# Designing a minibinder for a cyanobacterial methyltransferase family protein

Target: MSAFPLQVVGAFGRHAADYEGQAGLQRGIAWRLARLCRDLPAPPPGAPRADLGAGSGLLSRALLHHCPGLAGRPLLQLDLCPELLARNPLATAGPEPLVWDLNGGLPAALEPAGLLVSSFALQWLEAPAQELERWGRALAPGGWLALAVPVRGSFPQWHQAAAAAGVPCTALELPDADELIGALDRAGLATTLQQRLRFSRPAGNGLATLRRLRDLGAGSSRTAPLSPAQLRRLLRHWPCGAAISWDVLLLVGRRIA

Starting binder: MTLILLVRFPDGEIWRLEIEATSRAEVNRLLREFDDDLRLNAEGTAVYKSDDDGIQVIEARVR

A model of the two together, with the target as the first chain:
């Protein structure tokens, strides 16, 4: 396992007890994605189903609420962070969860899959579009994939403050939405839902924004940490009261035949 | 056109949400994805209290 997945797991693990209280955006987006899936056809019977990067189970719980046709068969909970899985009610009351590094692909037992779902996990992988294409190719005929993921264009306020301060931006590099849409096409899926949503809110200040990401466990970056002087310059150039924005892509794709 | 929403997330925080749309019919379909009873009025606005535990719509308009 490379160093970055270990860093990400460590951060989520240290903050796992507080995750659900801090993950309002993730919960709301999981509920919207699940509601959008409520009229989709049932996945092929007998084909395995998994939540990829399940964490504490926000998306799977939302799916069981909005899509009662999915009840009665397991949705395998996969995550690299055992501390989040320990707080996942579906993982503790149902089939044994799998601690798994998705950078290495899917477990072979999932192929061919009837249902693959993922929310706010794909952006952490080394090659998100490549892995999404693999997930799509793993689907059985009649299977489908549902995804929610933050994409490039998020945090323009942070990037602008870093540029103005002359310091590197340490925000996680997010995948390009068009590359992810293209991945579904290359996997041979029919895209049945494609929405791009921009969420914005007043952030108070840059420190509050950075602290919130840290407290969620989502503060990891492949960029070296700023020095104290660089951080002070960043915060000085972060306008007070500036909005913070997330660009979120929702995708649903289906393998027809 | 752009559907602009004021929404409340499950943690109580209020966010502005923007979604691109191509027609008024698409806007009304997008609103029903949040709550089956949401529609824009003749002025292109809606004020609403949603009971959904997920993303609760407070206000909607088109630009």
């Amino acid at each position: 396992m490379s160093a970055f997945p270990l860093q990400v797991v460590g951060a989520f693990g240290r903050h796992a007890a507080d995750y659900e209280g801090q993950a309002g955006l993730q919960r709301g987006i999981a509920w919207r994605l699940a509601r959008l899936c409520r009229d989709l056809p049932a996945p092929p019977p007998g084909a395995p189903r998994a939540d990829l990067g399940a964490g504490s189970g926000l998306l799977s719980r939302a799916l069981l609420h909005h899509c009662p046709g999915l009840a009665g068969r397991p949705l395998l909970q996969l995550d690299l962070c055992p501390e989040l899985l320990a707080r996942n009610p579906l993982a503790t009351a149902g089939p044994e969860p799998l601690v798994w590094d998705l950078n290495g692909g899917l477990p072979a037992a999932l192929e061919p899959a009837g249902l693959l779902v993922s929310s706010f996990a794909l952006q952490w992988l080394e090659a998100p579009a490549q892995e999404l294409e693999r997930w799509g190719r793993a689907l059985a005929p009649g299977g489908w994939l549902a995804l929610a993921v933050p994409v490039r264009g998020s945090f323009p306020q942070w990037h602008q403050a870093a540029a103005a301060a002359g310091v590197p931006c340490t925000a996680l590099e997010l995948p390009d939405a068009d590359e992810l849409i293209g991945a579904l096409d290359r996997a041979g899926l029919a895209t049945t839902l494609q929405q791009r949503l921009r969420f914005s809110r007043p952030a108070g200040n840059g420190l509050a924004t950075l602290r919130r990401l840290r407290d969620l466990g989502a503060g990891s970056s492949r960029t070296a940490p700023l020095s104290p002087a660089q951080l002070r310059r960043l915060l000085r150039h972060w306008p007070c009261g500036a909005a913070i924005s997330w660009d979120v892509l929702l995708l649903v794709g289906r393998r027809i035949a | 056109m752009t559907l602009i929403l004021l929404v409340r997330f499950p943690d109580g925080e209020i966010w502005r949400l923007e979604i691109e749309a191509t027609s008024r019919a698409e806007v009304n379909r997008l609103l029903r994805e949040f709550d089956d009873d949401l529609r824009l009025n003749a002025e292109g606005t809606a004020v609403y209290k949603s009971d959904d535990d997920g993303i609760q719509v407070i206000e909607a308009r088109v630009r």

All structures and outcomes here come from computation, not from measurement.

## The second strand and the helix

Problem 1. Binder L17 rests on target L197 and F199, while binder D51 has no lasting contact. Do L17V and D51T leave predicted affinity intact?

Solution. It actually increases, and this design becomes the reference, the best so far, on which later steps build. V17 touches the same pair and T51 makes no lasting contact, leaving the gain unexplained.

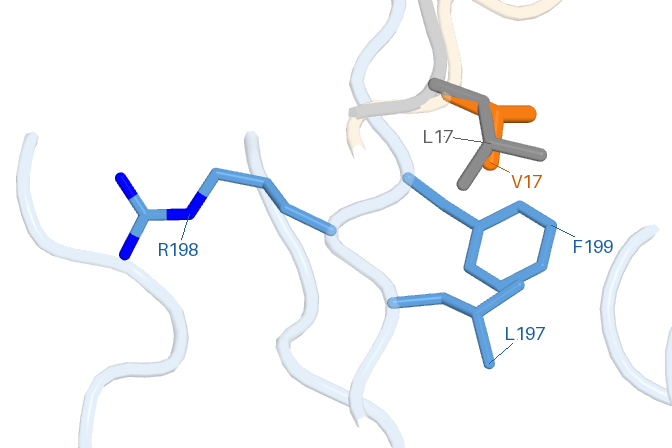
L17V beside target L197, R198 and F199, with the old side chain gray, the new orange and the target blue. Here and below, any dashes link polar atoms that lie close in one sampled model; some don't hold up in repeat predictions, and the text doesn't count them.

Problem 2. Binder F34 lies against target R32, and binder D36 forms salt bridges with target R35 and R38. How would F34L with D36Y fare?

Solution. Likely worse than the reference. L34 still meets target R32, but Y36 only grazes target R35. Losing both salt bridges is a plausible cause, though F34L may contribute.

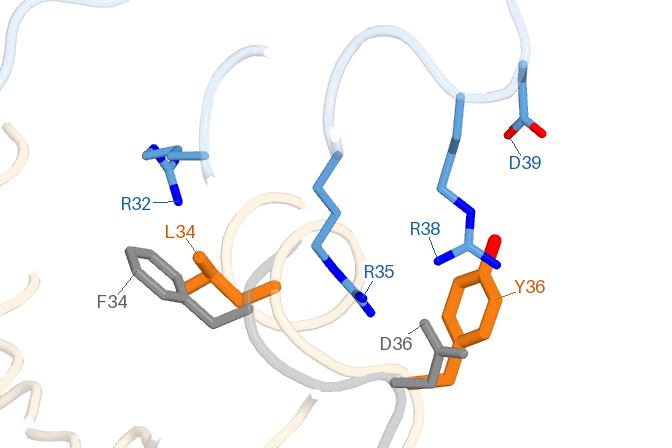
F34L and D36Y with target R32, R35 and R38.

Problem 3. Binder E13 pairs with target R201, and binder R16 hydrogen-bonds to target S200, backbone to backbone. After E13D and R16E, does predicted binding go down?

Solution. Yes, it goes down. Both interactions survive, so the contacts offer no explanation.

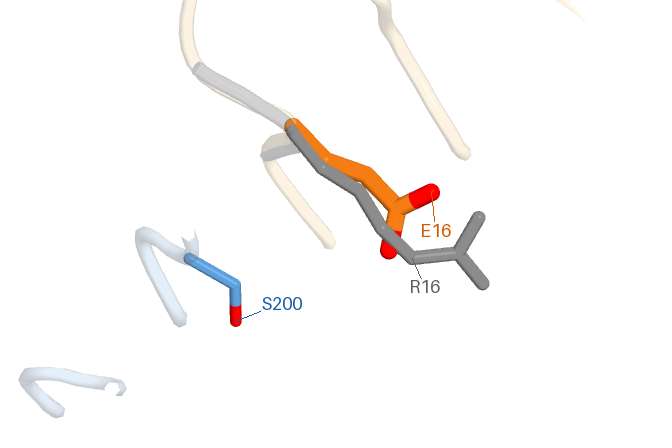
R16E beside target S200.

Problem 4. Binder E33 makes a salt bridge with target R32, hydrogen-bonds to target R35 and Q195, and touches target L36. Binder G54 brushes target W31. Does predicted affinity survive E33Y and G54W?

Solution. No, it drops. Y33 keeps only target R35 and L36, while W54 spreads over target R27, W31, A62 and H65. The added surface apparently cannot offset the lost contacts, or the rings fit awkwardly.

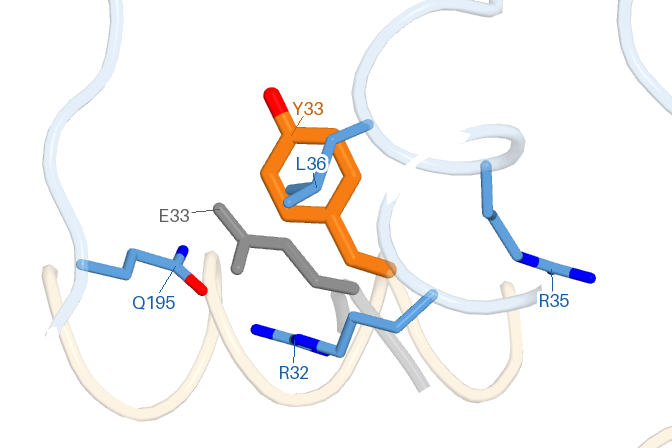
E33Y among target R32, R35, L36 and Q195.

Problem 5. Binder E13 and R16 still engage target R201 and S200. How would a binder carrying E13F and R16K compare?

Solution. Likely on par with the reference, which stays. F13 leans on target R201, and K16 keeps the backbone bond. A ring against arginine may substitute for the salt bridge.

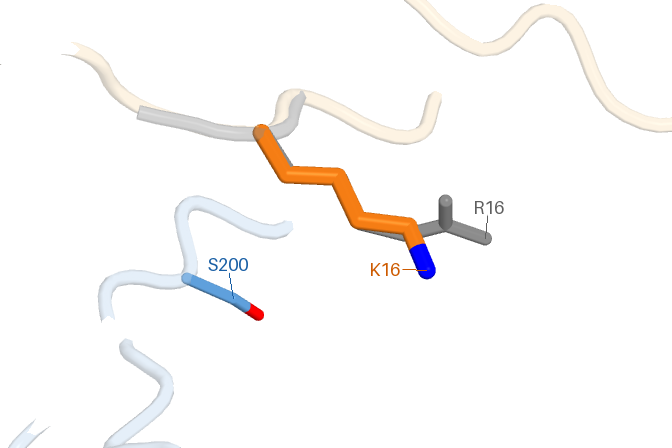
R16K beside target S200.

## The loops and their neighboring strands

Problem 6. Binder G54 skims target W31, and binder I55 sits on target G28. Do G54E and I55M lower predicted binding?

Solution. No, it rises, and both mutations enter the reference. E54 forms a salt bridge with target R27 and touches target W31. M55 covers target G28 and W31, and binder D52 gains a hydrogen bond to that tryptophan. Complementary charge and a flexible nonpolar chain may both help.

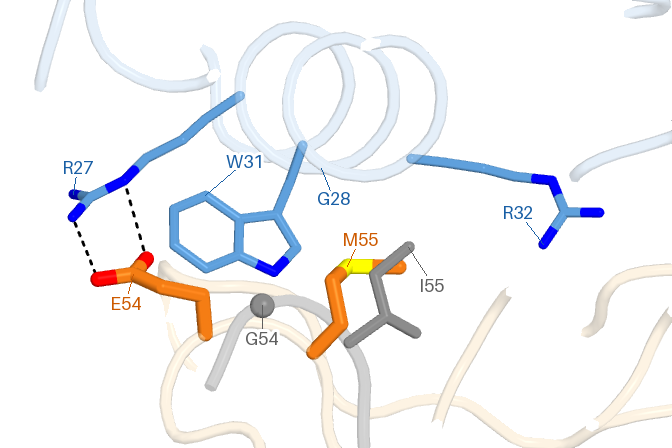
G54E and I55M with target R27, G28, W31 and R32.

Problem 7. Binder D11 touches target G24, binder E13 pairs with target R201 and R212, and binder I19 rests on target L197. Is predicted affinity preserved with D11L, E13Y and I19Y?

Solution. Yes, it is about unchanged, and the reference stays. L11 adds target G21 and Q22, Y13 lies against target R201, and Y19 adds target Q195. Extra packing may balance the lost salt bridges.

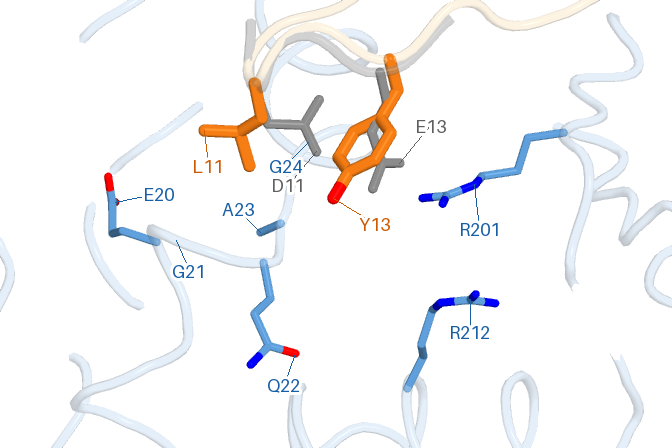
D11L and E13Y near target G21, Q22, G24, R201 and R212.

Problem 8. Binder R16 bonds to the backbone of target S200, and binder F34 contacts target R32. Where would R16E and F34Q leave the design?

Solution. Likely below the reference. E16 keeps its bond and Q34 hydrogen-bonds to target R32 and R35, but binder D36 loses its salt bridge to target R35. Polar bonds may replace the ring poorly, although R16E has now accompanied two declines.

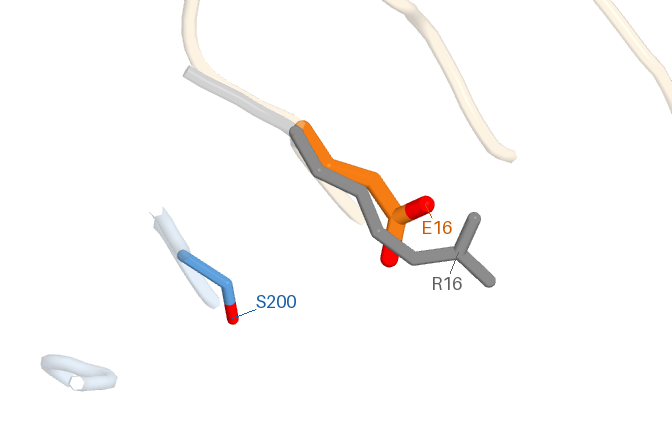
R16E next to target S200.

Problem 9. Binder F9 nestles against target L25, G28 and F199, binder P10 against target R27 and G28, and binder E54 against target R27 and W31. Does predicted binding fall after F9Q, P10Q and E54A?

Solution. Yes, it falls. Q9 trades its packing for a hydrogen bond to the backbone of target G24, Q10 hardly reaches target R27, and A54 keeps only target W31. Lost nonpolar contact and a lost salt bridge could both matter.

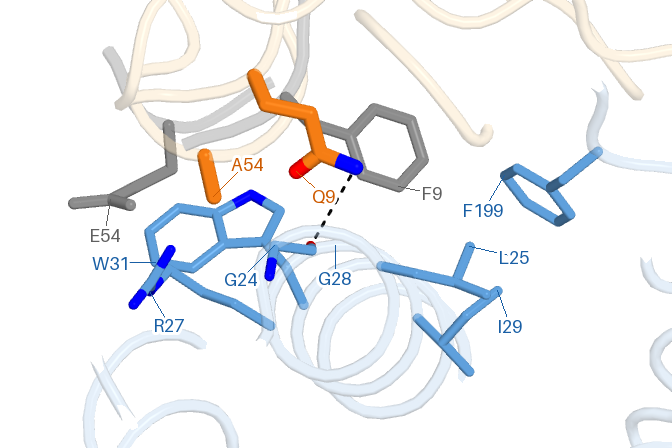
F9Q and E54A with target G24, L25, R27, G28, W31 and F199.

Problem 10. Binder D11 touches target G24, and binder E18 pairs backbones with target R198. Does predicted affinity hold with D11H and E18K?

Solution. No, it declines. H11 has only glancing contacts, K18 keeps the backbone bond, and binder E13 loses its salt bridge to target R201. Removing two acids and adding a lysine probably suits this arginine-rich surface poorly.

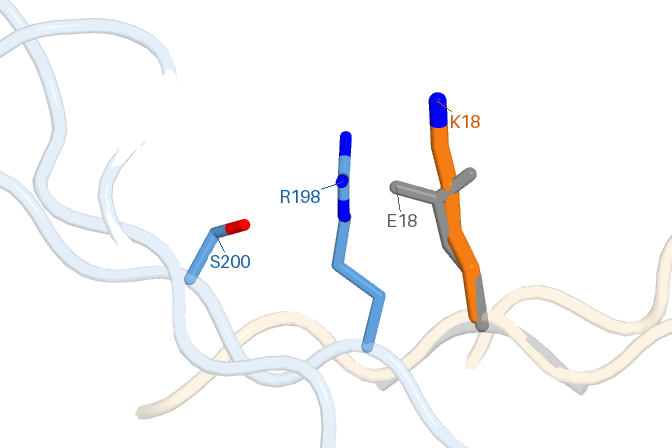
E18K near target R198 and S200.

Problem 11. Binder R16 bonds to target S200, binder I19 touches target L197, and binder M55 covers target G28 and W31. What would R16L, I19A and M55Y do?

Solution. The design likely fares far worse than the reference. Its placement is too uncertain to read contacts from. Alanine may leave a gap or tyrosine may crowd the interface, but neither idea is tested alone.

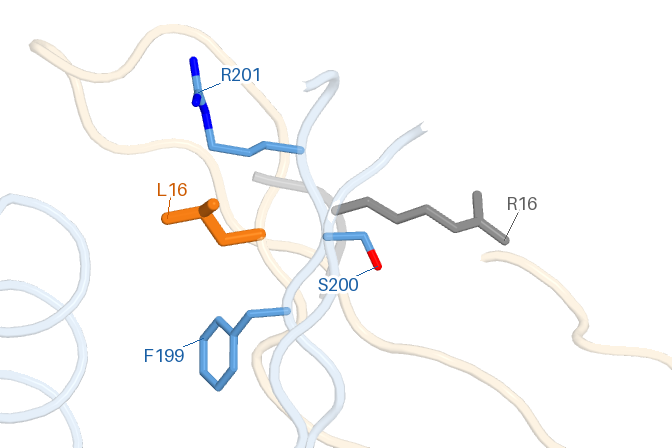
R16L, overlaid on the reference's pose, with target F199, S200 and R201.

## The helix and the surrounding sheet and loops

Problem 12. Binder F9 contacts target L25, G28 and F199, binder P10 target R27 and G28, and binder E33 target R32, R35, L36 and Q195. Do F9M, P10S and E33I weaken predicted binding?

Solution. No, they strengthen it, giving a new reference. M9 retains target L25 and F199, while S10 only brushes target R27. I33 lies against target R32, L36 and Q195, and its backbone bonds to target R32 and R35. Binder L30 now reaches target Q195, and binder F34 target L197. The helix seems to seat more closely, though no single mutation can claim the gain.

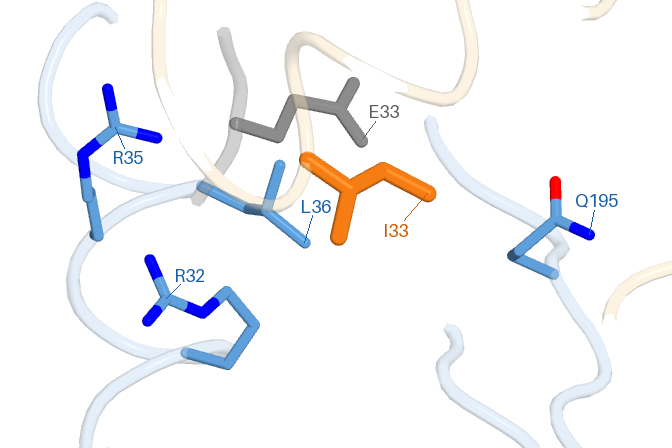
E33I among target R32, R35, L36 and Q195.

Problem 13. Binder E26 has no lasting contact, while binder D52 bonds to target W31 and R32. Do E26D and D52N preserve predicted affinity?

Solution. Yes, it is roughly intact, and the reference stays. Neither new residue holds the target, but binder D53 takes over both bonds, apparently compensating.

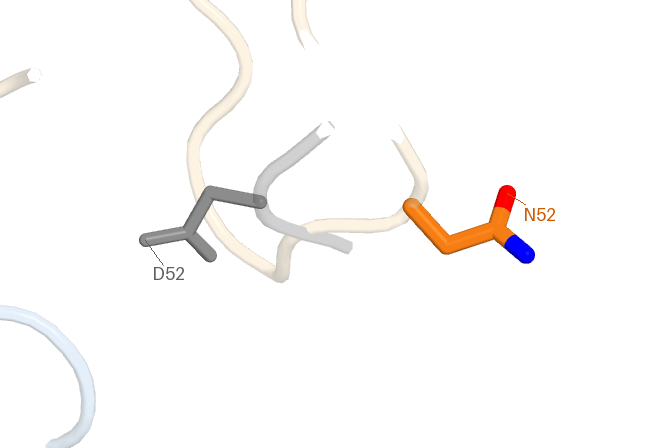
D52N, with the old binder overlaid on the new pose and no target residue near enough to show.

Problem 14. Binder R16 bonds to target S200, and binder F34 spans target R32 and L197. How would R16K with F34L compare?

Solution. Likely worse than the reference. K16 keeps its bond, but L34 has just a backbone bond to target R35, and binder L30 and I33 leave target Q195. Since R16K was tolerated in step 5, the missing ring is the likelier cause.

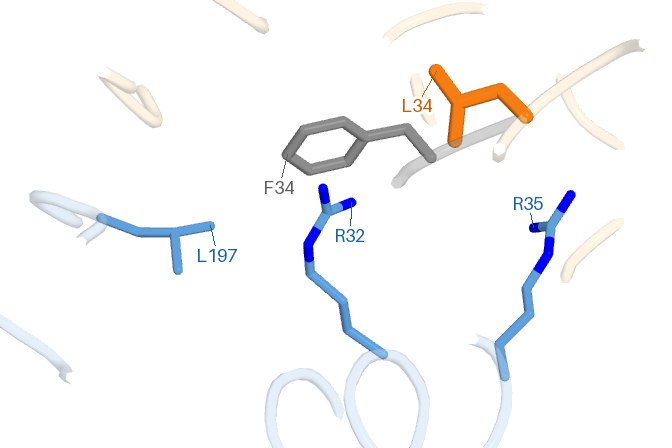
F34L with target R32, R35 and L197.

Problem 15. Binder I14 grazes target R201 and P202, and binder D52 engages target W31 and R32. After I14F and D52N, does predicted binding slip?

Solution. No, it stays about level, and the reference stands. F14 remains peripheral and N52 lets go. Binder D53 again pairs with target R32, suggesting that either acid can serve.

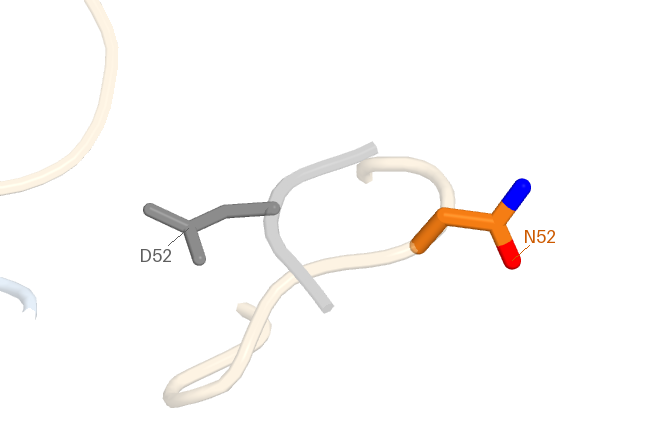
D52N, with the previous binder superimposed on the new pose and no target residue within drawing range.

Problem 16. Binder I19 rests on target L197, and binder M55 on target G28, I29, R32 and F199. Do I19E and M55R leave predicted affinity intact?

Solution. No, it drops. E19 gains a salt bridge with target R32, but R55 touches only target W31, and binder M9, L30 and I33 each lose a contact. Charges probably sit badly in this largely nonpolar patch.

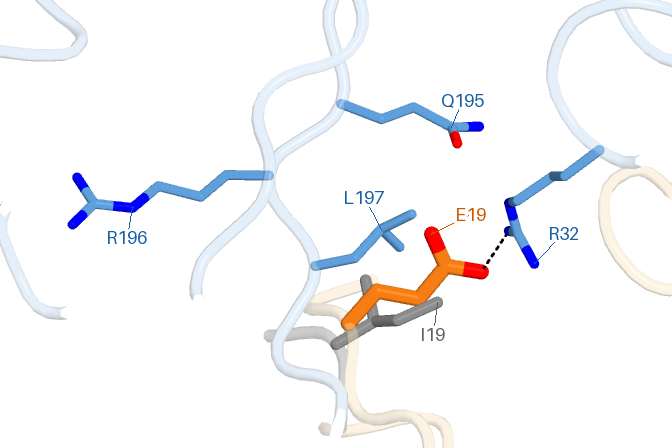
I19E with target R32, Q195, R196 and L197.

## What the target wants

The best design comes from step 12 and carries F9M, P10S, L17V, E33I, D51T, G54E and I55M. It is predicted to bind far better than the start, with a confidently modelled interface.

Final binder: MTLILLVRMSDGEIWRVEIEATSRAEVNRLLRIFDDDLRLNAEGTAVYKSTDDEMQVIEARVR

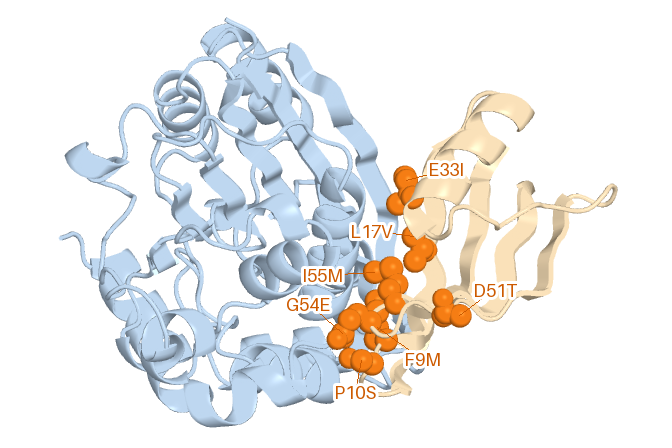
The final complex, with the target pale blue, the binder pale orange and the changed side chains as orange spheres.

The predictions favor a binder strand whose backbone at 16 and 18 pairs with target S200 and R198. Beside it, nonpolar binder residues M9, W15, V17, I19 and M55 cover target L25, G28, I29, L197 and F199. On the binder helix, they favor isoleucine at 33 and phenylalanine at 34, against target R32.

Around this core, acids at binder 36, 52 or 53, and 54 suit target R35, R38, R32 and R27. Binder 13 accepts glutamate or an aromatic ring against target R201.

Most mutations were tested in combination, so the cautions are tentative. The predictions discourage polar or charged side chains at binder 9, 19 and 55, glutamate at 16, lysine at 18, and replacing F34 or D36.